User: The target is a plasmid stabilization system protein from Actinomycetes.

Target sequence: MSCEIELRPAALRALKRVDRQDQPRIQGAIALLAADPRPPGAKALQGCDALRIRVGDYRTIYTVQDNRLLVIVVTLGHRREVDR

Starting antibody Fv, numbered sequentially along each chain (H: heavy, L: light; target residues have no prefix): VH: EVQLVESGGGLVQPKGSLKLSCAASGFTFSKYYMNWVRQAPGKGLEWVARIESKSDNYVTYYADSVKDRFTISRDDSQSMLYLQMNNLKTEDTAMYYCVRAPRSYWGQGTSVTVSS VL: DIQMTQSPASLSASVGETVTITCRASGNIFNSLAWFQQKQGKSPQLLVYNANNLADGVPSRFSGSGSGTQYSLKINSLQPEDFGSYYCQHNVVLPPTFGGGTKLEIK

A model of the two together, with the target as the first chain:
């Protein structure tokens, strides 16, 4: 069963600010979460239900709602902005 | 089996009010965000409003065309979704559908006609 | 807002033909695209979700494809029961928006 993908407004804005050369890889990685919301590179964040994946120097923060078959992309950004 | 049954439509004059209901069954209603979508006669589909589940604090969202006039609400104990429509306009005339997402399930719709 | 541009607006075809309906999004929707069929007087029914997954009970003559901003619904070997309207929808950000629809008439 694959999940739908939803982006919070912050994530959509952040994706638009990513260098155009990097956008396809990040967009592709987000799209793959639909079929595999917990890929091998995903790591749980401390103190919350969020996960992260990395593509180059960028990190995507997301949550998985398995019972709704939904992945919500909360934010993304360059590692300094996201690693908080 | 997922079922969504809308009711409460009818004929109403401009500036009037109606409250639509949607009875849900066949799934754990409280875990899902719910939508209203409408379709004017002979026209396409337009999203109207969304209400989040309890885990997202029941946050609501509205299309600009209905903001400040319509109120979406839910009663998880009765598995009911509502749409309070105030200050109705002729352009609100449509079939109104209750919709669960993701992998959308649609009710049969309830017809609202706003005419003097 | 992400806008969906659906084409064609109407289409006539004979039973047995293959038809294709397209949707273009004004921004990436990450394959979170659904196709709906609406027969006259009925509510919409889900055909395809996540761009290329058939909903339960949908005949295999329907298929969806696409990625990024370009998506298509293909109907092979058109049957009389395929008559009606078809809509695409994204649900990746608020507001979720629909394409303008395609009315499919079968000769």
């Amino acid at each position: 069963m694959s999940c739908e993908i939803e982006l919070r407004p912050a994530a959509l804005r952040a994706l638009k600010r990513v260098d155009r050369q990097d956008q396809p890889r990040i967009q592709g990685a987000i799209a793959l979460l639909a079929a595999d919301p917990r890929p091998p590179g995903a790591k749980a964040l401390q103190g919350c239900d969020a996960l992260r994946i990395r593509v180059g120097d960028y990190r995507t923060i997301y949550t998985v709602q398995d019972n709704r078959l939904l992945v919500i992309v909360v934010t993304l950004g360059h590692r300094r902005e996201v690693d908080r | 089996e997922v079922q969504l049954v809308e009711s409460g439509g009818g004929l109403v004059q401009p500036k009037g009010s109606l409250k639509l209901s949607c009875a849900a069954s066949g799934f754990t209603f409280s875990k899902y965000y719910m939508n209203w979508v409408r379709q004017a006669p002979g026209k396409g589909l337009e999203w109207v409003a969304r209400i989040e589940s309890k885990s997202d604090n029941y946050v609501t969202y509205y299309a600009d065309s209905v903001k400040d006039r319509f109120t979406i609400s839910r009663d998880d104990s009765q598995s009911m979704l509502y749409l309070q429509m105030n200050n109705l306009k002729t352009e609100d005339t449509a079939m109104y559908y209750c919709v669960r997402a993701p992998r959308s399930y649609w009710g049969q719709g309830t017809s609202v006609t706003v005419s003097s | 807002d992400i806008q969906m541009t659906q084409s064609p607006a109407s289409l006539s075809a004979s039973v047995g033909e293959t038809v294709t309906i397209t949707c273009r999004a004004s921004g990436n929707i990450f394959n979170s695209l659904a196709w709906f069929q609406q027969k006259q007087g009925k509510s919409p029914q889900l055909l395809v979700y996540n761009a290329n997954n058939l909903a339960d009970g949908v005949p295999s003559r329907f298929s969806g494809s696409g990625s990024g901003t370009q998506y298509s619904l293909k109907i092979n070997s058109l049957q009389p029961e395929d008559f009606g309207s078809y809509y695409c929808q994204h649900n990746v950000v608020l507001p979720p928006t629909f394409g303008g629809g395609t009315k499919l008439e079968i000769k």

Expert: All structures here are modelled, and every verdict on binding is a prediction, not a measurement.

User: What does L:F30W do? In CDR-L1, L:Phe30 rests against Ile5, Leu7, Leu15, Gln27 and Ile30.

Expert: The variant comes out far behind in the prediction. No reliable pose emerges, so the cause is unclear; the larger ring may not fit these surroundings.

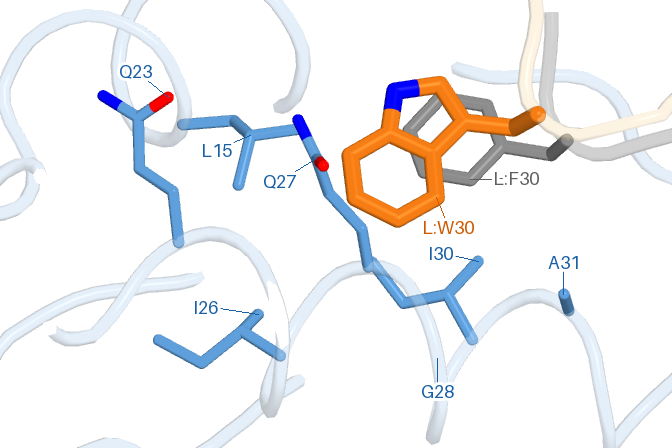
L:F30W overlaid on the earlier pose near Leu15, Gln27 and Ile30, with the old side chain gray, the new orange and the target blue. Throughout, dashed lines are the polar contacts of just the one model drawn; some don't hold up in repeat predictions, and the text doesn't count them.

User: What about H:P102I + L:S32D + L:N50V? H:Pro102 contacts Glu4 and Arg68, L:Ser32 hydrogen-bonds to the Ile5 backbone, and L:Asn50 to Ser2 and the Cys3 backbone.

Expert: Predicted affinity is lower. The pose is uncertain, and no single substitution can be blamed, though valine cannot make asparagine's side-chain hydrogen bonds.

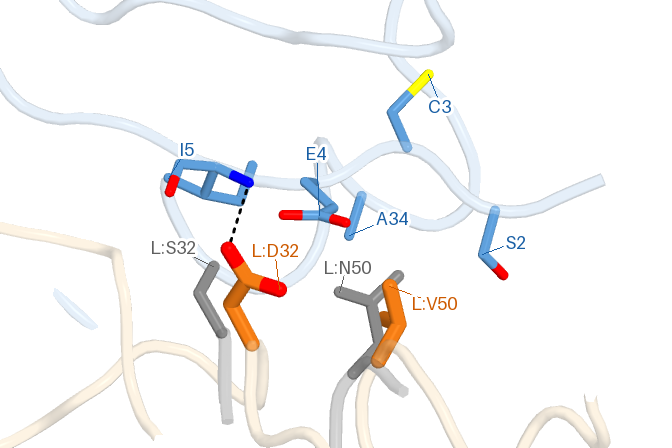
L:N50V and L:S32D beside Ser2, Cys3, Glu4 and Ile5.

User: And H:S53G + H:P102S + L:S32Y? H:Ser53 grazes Arg68; the others touch Glu4, Arg68 and Ile5 as before.

Expert: This is predicted to be strongly deleterious. Without a dependable pose, the three effects cannot be separated.

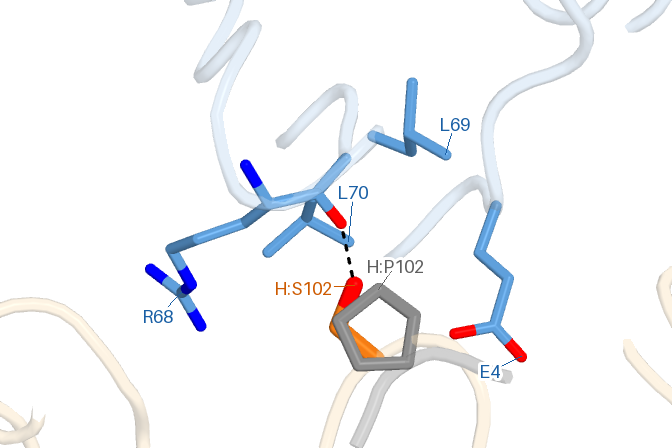
H:P102S near Glu4, Arg68 and Leu70.

User: L:Tyr49, in the framework, only brushes Ser2. How does L:Y49F fare?

Expert: It is predicted to be neutral and is not kept. Phenylalanine brushes Ser2 too, while Ser2 trades a hydrogen bond with L:Asn50 for one with H:Arg103. The hydroxyl seems to matter little here.

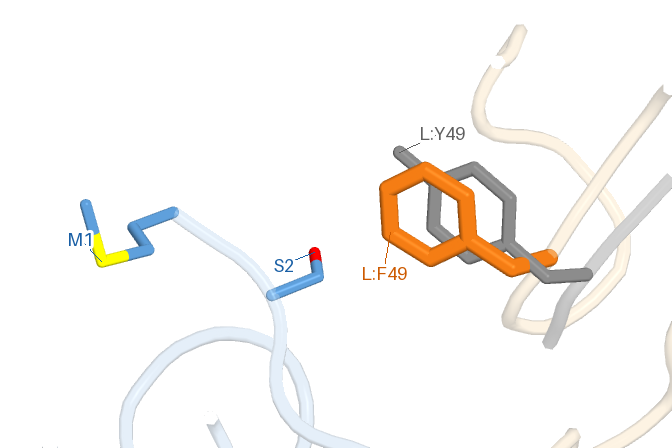
L:Y49F beside Met1 and Ser2.

User: What if L:S32D alone replaces the serine bonded to the Ile5 backbone?

Expert: Predicted affinity is much lower. No trustworthy pose forms. A small, neutral side chain probably suits this spot better than a negative charge near Glu4.

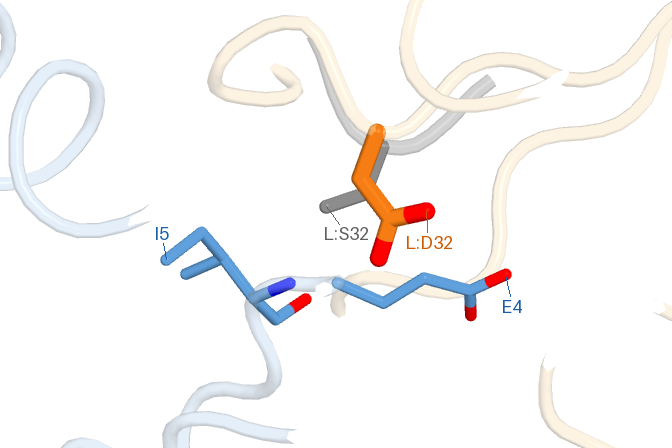
L:S32D beside Glu4 and Ile5.

User: In CDR-L3, L:Asn91 lightly touches Glu4, Ile5 and Glu6. What of L:N91R?

Expert: It comes out ahead in the prediction and becomes the running best. Arginine forms a salt bridge with Glu4, likely supplying the positive partner this acidic strand favors.

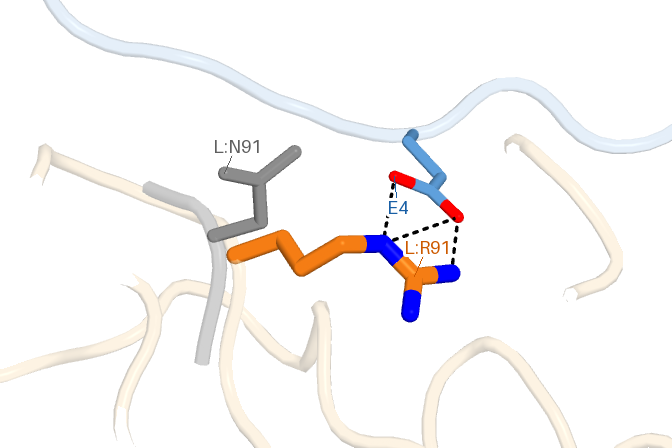
L:N91R with Glu4.

User: With L:Arg91 in place, what does L:Y49F do? The tyrosine still just skims Ser2.

Expert: Now it is predicted to be beneficial, and it is kept. The ring settles against Ser2 and Glu4. H:Lys31 gains a backbone hydrogen bond to Arg68 and H:Pro102 reaches Leu70, although heavy-chain salt bridges to Glu6 and Arg68 disappear. Losing the hydroxyl may allow closer packing, apparently only once L:Arg91 is present.

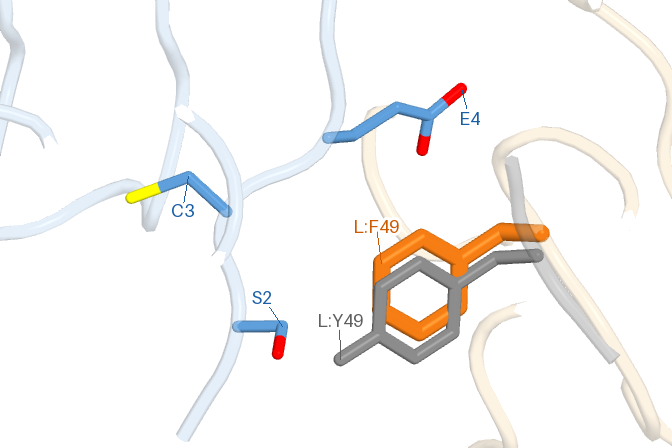
L:Y49F near Ser2, Cys3 and Glu4, with the old binder overlaid on the new pose.

User: H:Asp56, in CDR-H2, currently grazes Arg8. How about H:D56Y?

Expert: Predicted affinity is lower, so the running best stands. Tyrosine hydrogen-bonds to Gln65 and leans on Arg68, but the pose shifts. Salt bridges return, while H:Pro102 leaves Leu70 and L:Phe30 leaves Leu12 and Lys16, suggesting that this packing is worth more.

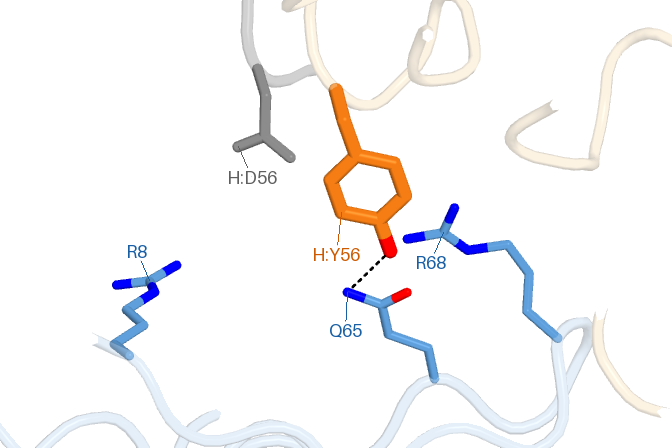
H:D56Y with Arg8, Gln65 and Arg68.

User: And L:D56I, where the CDR-L2 aspartate hardly reaches Met1?

Expert: That variant falls far behind in the prediction. Isoleucine does nestle against Met1, so the contacts do not explain the loss.

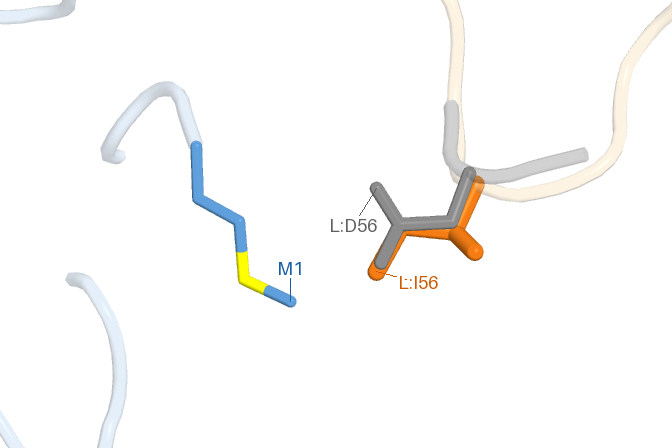
L:D56I beside Met1.

User: In CDR-H3, H:Arg103 hydrogen-bonds to the Ser2 backbone and, through its own backbone, to Glu4. What does H:R103H give?

Expert: Predicted affinity is higher, making this the running best. Histidine keeps those bonds, adds one to the Glu4 backbone, and lies against Met1, Cys3, Glu4 and Leu69. A compact polar ring probably fits here because it can both pack and hydrogen-bond.

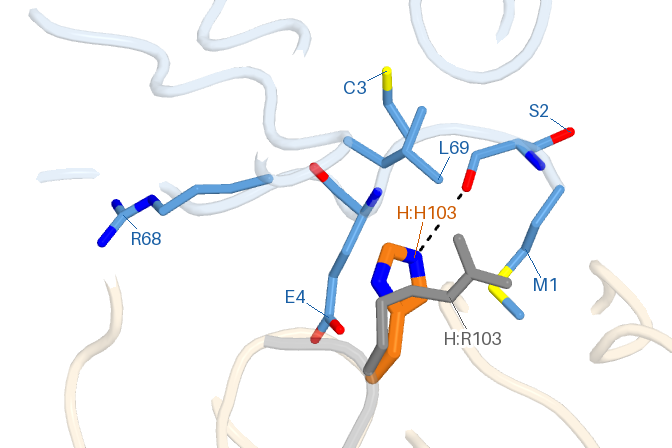
H:R103H among Met1, Ser2, Cys3, Glu4 and Leu69.

User: L:Phe30 now sits against Leu7, Leu12, Leu15 and Lys16. What happens with L:F30I?

Expert: It is predicted to be strongly deleterious. Isoleucine contacts Leu7, Leu15, Gln27 and Ile30 in a shifted pose, and H:Tyr32 loses Asn67 and Arg68. Despite regained salt bridges to Arg68, a broad aromatic ring seems needed to hold the arrangement.

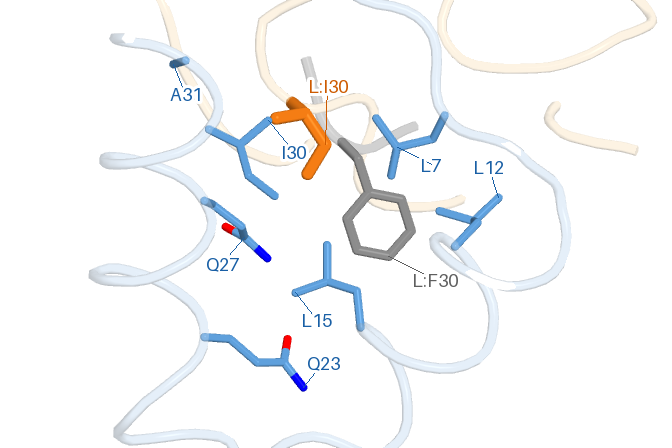
L:F30I among Leu7, Leu15, Gln27 and Ile30.

User: And L:F30W, replacing that same phenylalanine on the running best?

Expert: The prediction is about level, so it is not adopted. Tryptophan keeps the leucine and Lys16 contacts and extends to Gln23 and Gln27. Its earlier penalty evidently depended on the surrounding design.

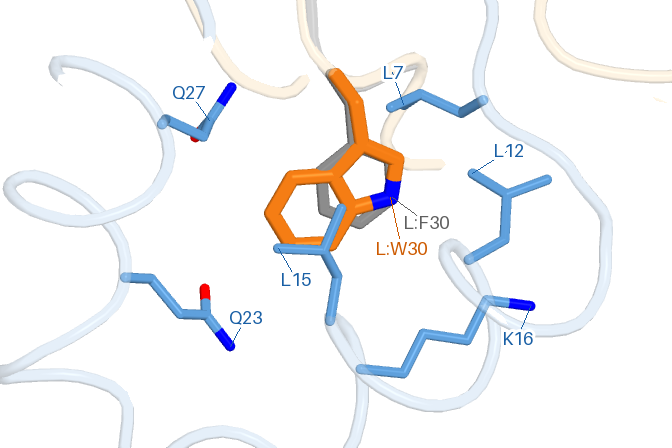
L:F30W with Leu12, Leu15, Gln23 and Gln27.

User: What about H:Y33R + L:F30W + L:N31L? H:Tyr33 lies against Arg68, L:Phe30 against the leucines and Lys16, and L:Asn31 just reaches Gln27.

Expert: Together they come out ahead in the prediction, and all are carried forward. H:Arg33 forms a salt bridge with Glu6, L:Trp30 spreads as before, and L:Leu31 presses on Gln27. Tryptophan alone was neutral, so the gain probably involves the other substitutions, whose shares are unknown.

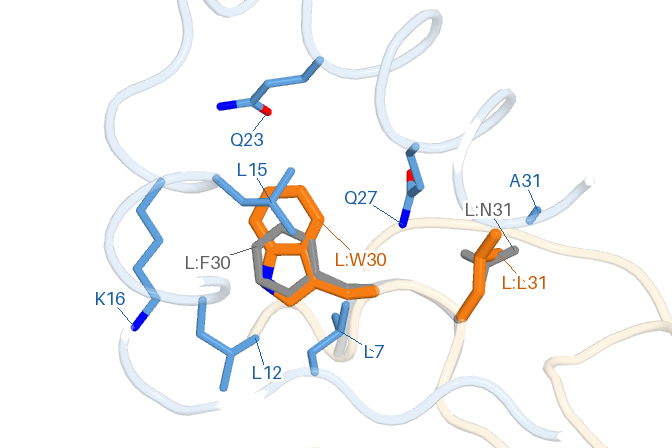
L:F30W and L:N31L near Leu15, Gln23 and Gln27.

User: How does H:P102F + H:H103Q + L:W30F do? H:Pro102 touches Glu4 and Leu70, H:His103 grips Met1 through Glu4 and Leu69, and L:Trp30 spans the leucines, Lys16, Gln23 and Gln27.

Expert: Predicted affinity drops sharply. H:Phe102 contacts Arg68 and Leu70, H:Gln103 retains only its backbone bond to Glu4, and L:Phe30 misses Lys16 and Gln23. Losing the histidine's contacts is a plausible cause, but it is not isolated.

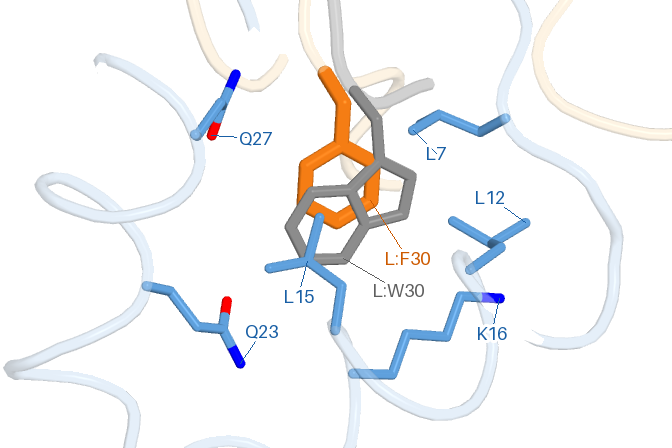
L:W30F with Leu7, Leu15, Lys16 and Gln23.

User: And H:R33H + L:F49A + L:R91K? The arginines pair with Glu6 and Glu4 respectively, and L:Phe49 covers Met1, Ser2 and Glu4.

Expert: The variant comes out behind in the prediction. L:Lys91 preserves the Glu4 salt bridge, but H:His33 loses Glu6, L:Ala49 makes no lasting contact, and H:His103 loses bonds to the Ser2 and Glu4 backbones. Any of these changes could contribute.

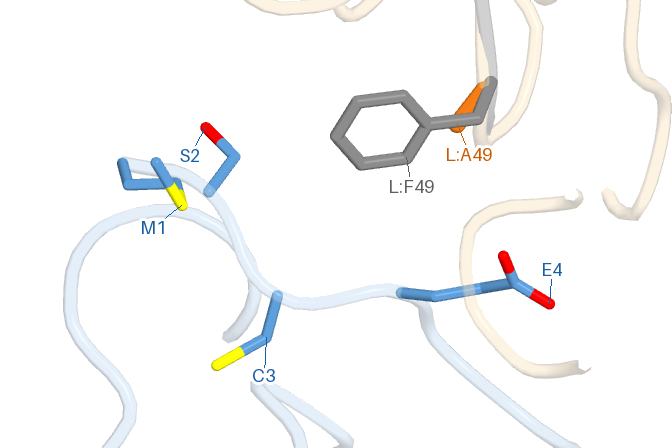
L:F49A near Met1, Ser2 and Glu4.

User: In CDR-L2, L:Asn50 hydrogen-bonds to the Cys3 and Ile5 backbones and rests on Glu4 and Ile5. What about L:N50T?

Expert: Predicted affinity is far lower. Threonine holds only Ile5, and H:His103 again loses its bonds to the Ser2 and Glu4 backbones. Asparagine's amide, both donor and acceptor, probably bridges the strand in a way the shorter side chain cannot.

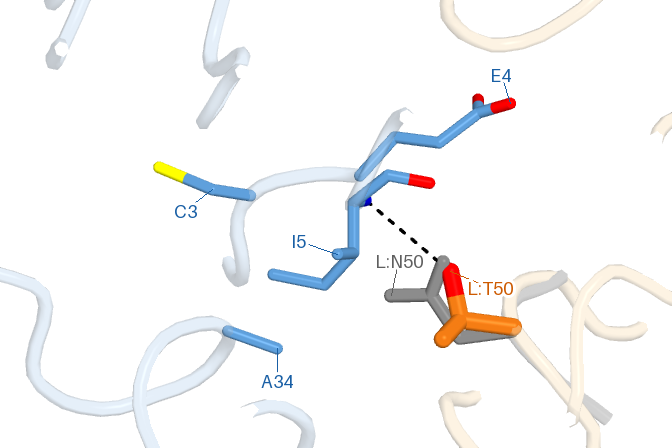
L:N50T beside Cys3, Glu4 and Ile5.

User: H:Tyr105, in CDR-H3, has only a glancing contact with Met1. What does H:Y105F do?

Expert: It is predicted to be neutral and is not kept. Phenylalanine has no persistent target contact, suggesting that this position is peripheral.

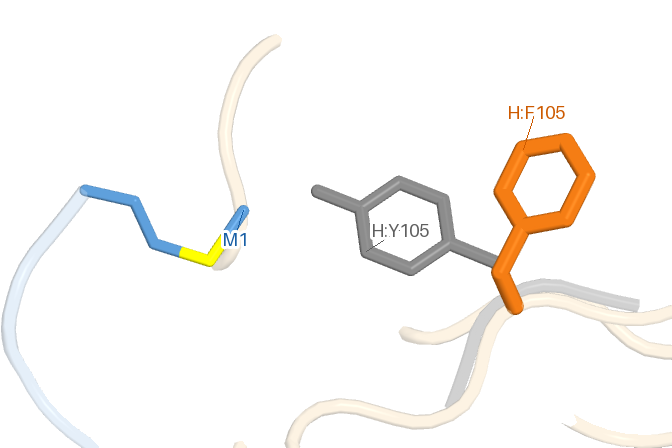
H:Y105F near Met1.

User: Which design is best overall, and what does this target want?

Expert: The best carries H:Y33R + H:R103H + L:F30W + L:N31L + L:Y49F + L:N91R. Its predicted affinity is far higher than the start's, with a confidently modelled interface.

Final sequence: VH: EVQLVESGGGLVQPKGSLKLSCAASGFTFSKYRMNWVRQAPGKGLEWVARIESKSDNYVTYYADSVKDRFTISRDDSQSMLYLQMNNLKTEDTAMYYCVRAPHSYWGQGTSVTVSS VL: DIQMTQSPASLSASVGETVTITCRASGNIWLSLAWFQQKQGKSPQLLVFNANNLADGVPSRFSGSGSGTQYSLKINSLQPEDFGSYYCQHRVVLPPTFGGGTKLEIK

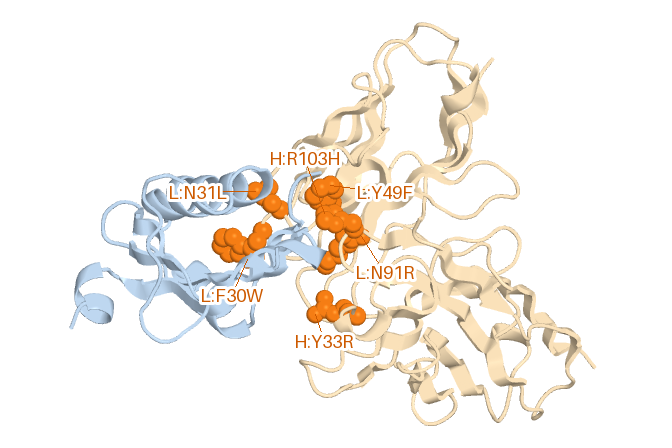
The final complex, target pale blue and binder pale orange, with side chains that differ from the start as orange spheres.

The predictions favor a close grip on the target's N-terminal stretch: histidine at H:103 and asparagine at L:50 for backbone hydrogen bonds, and phenylalanine at L:49 for packing. They favor positive charge facing the strand's glutamates, clearly for L:Arg91 at Glu4 and more tentatively for H:Arg33 at Glu6. The leucine patch suits an aromatic ring at L:30, with L:Leu31 alongside on Gln27, while H:Tyr32 and H:Pro102 hold the Asn67 to Leu70 region.

They disfavor aspartate at L:32, threonine at L:50, isoleucine at L:30 or L:56, and tyrosine at H:56. Added contacts are no guarantee, especially when the pose shifts, and a substitution's predicted effect can change as the rest of the binder does.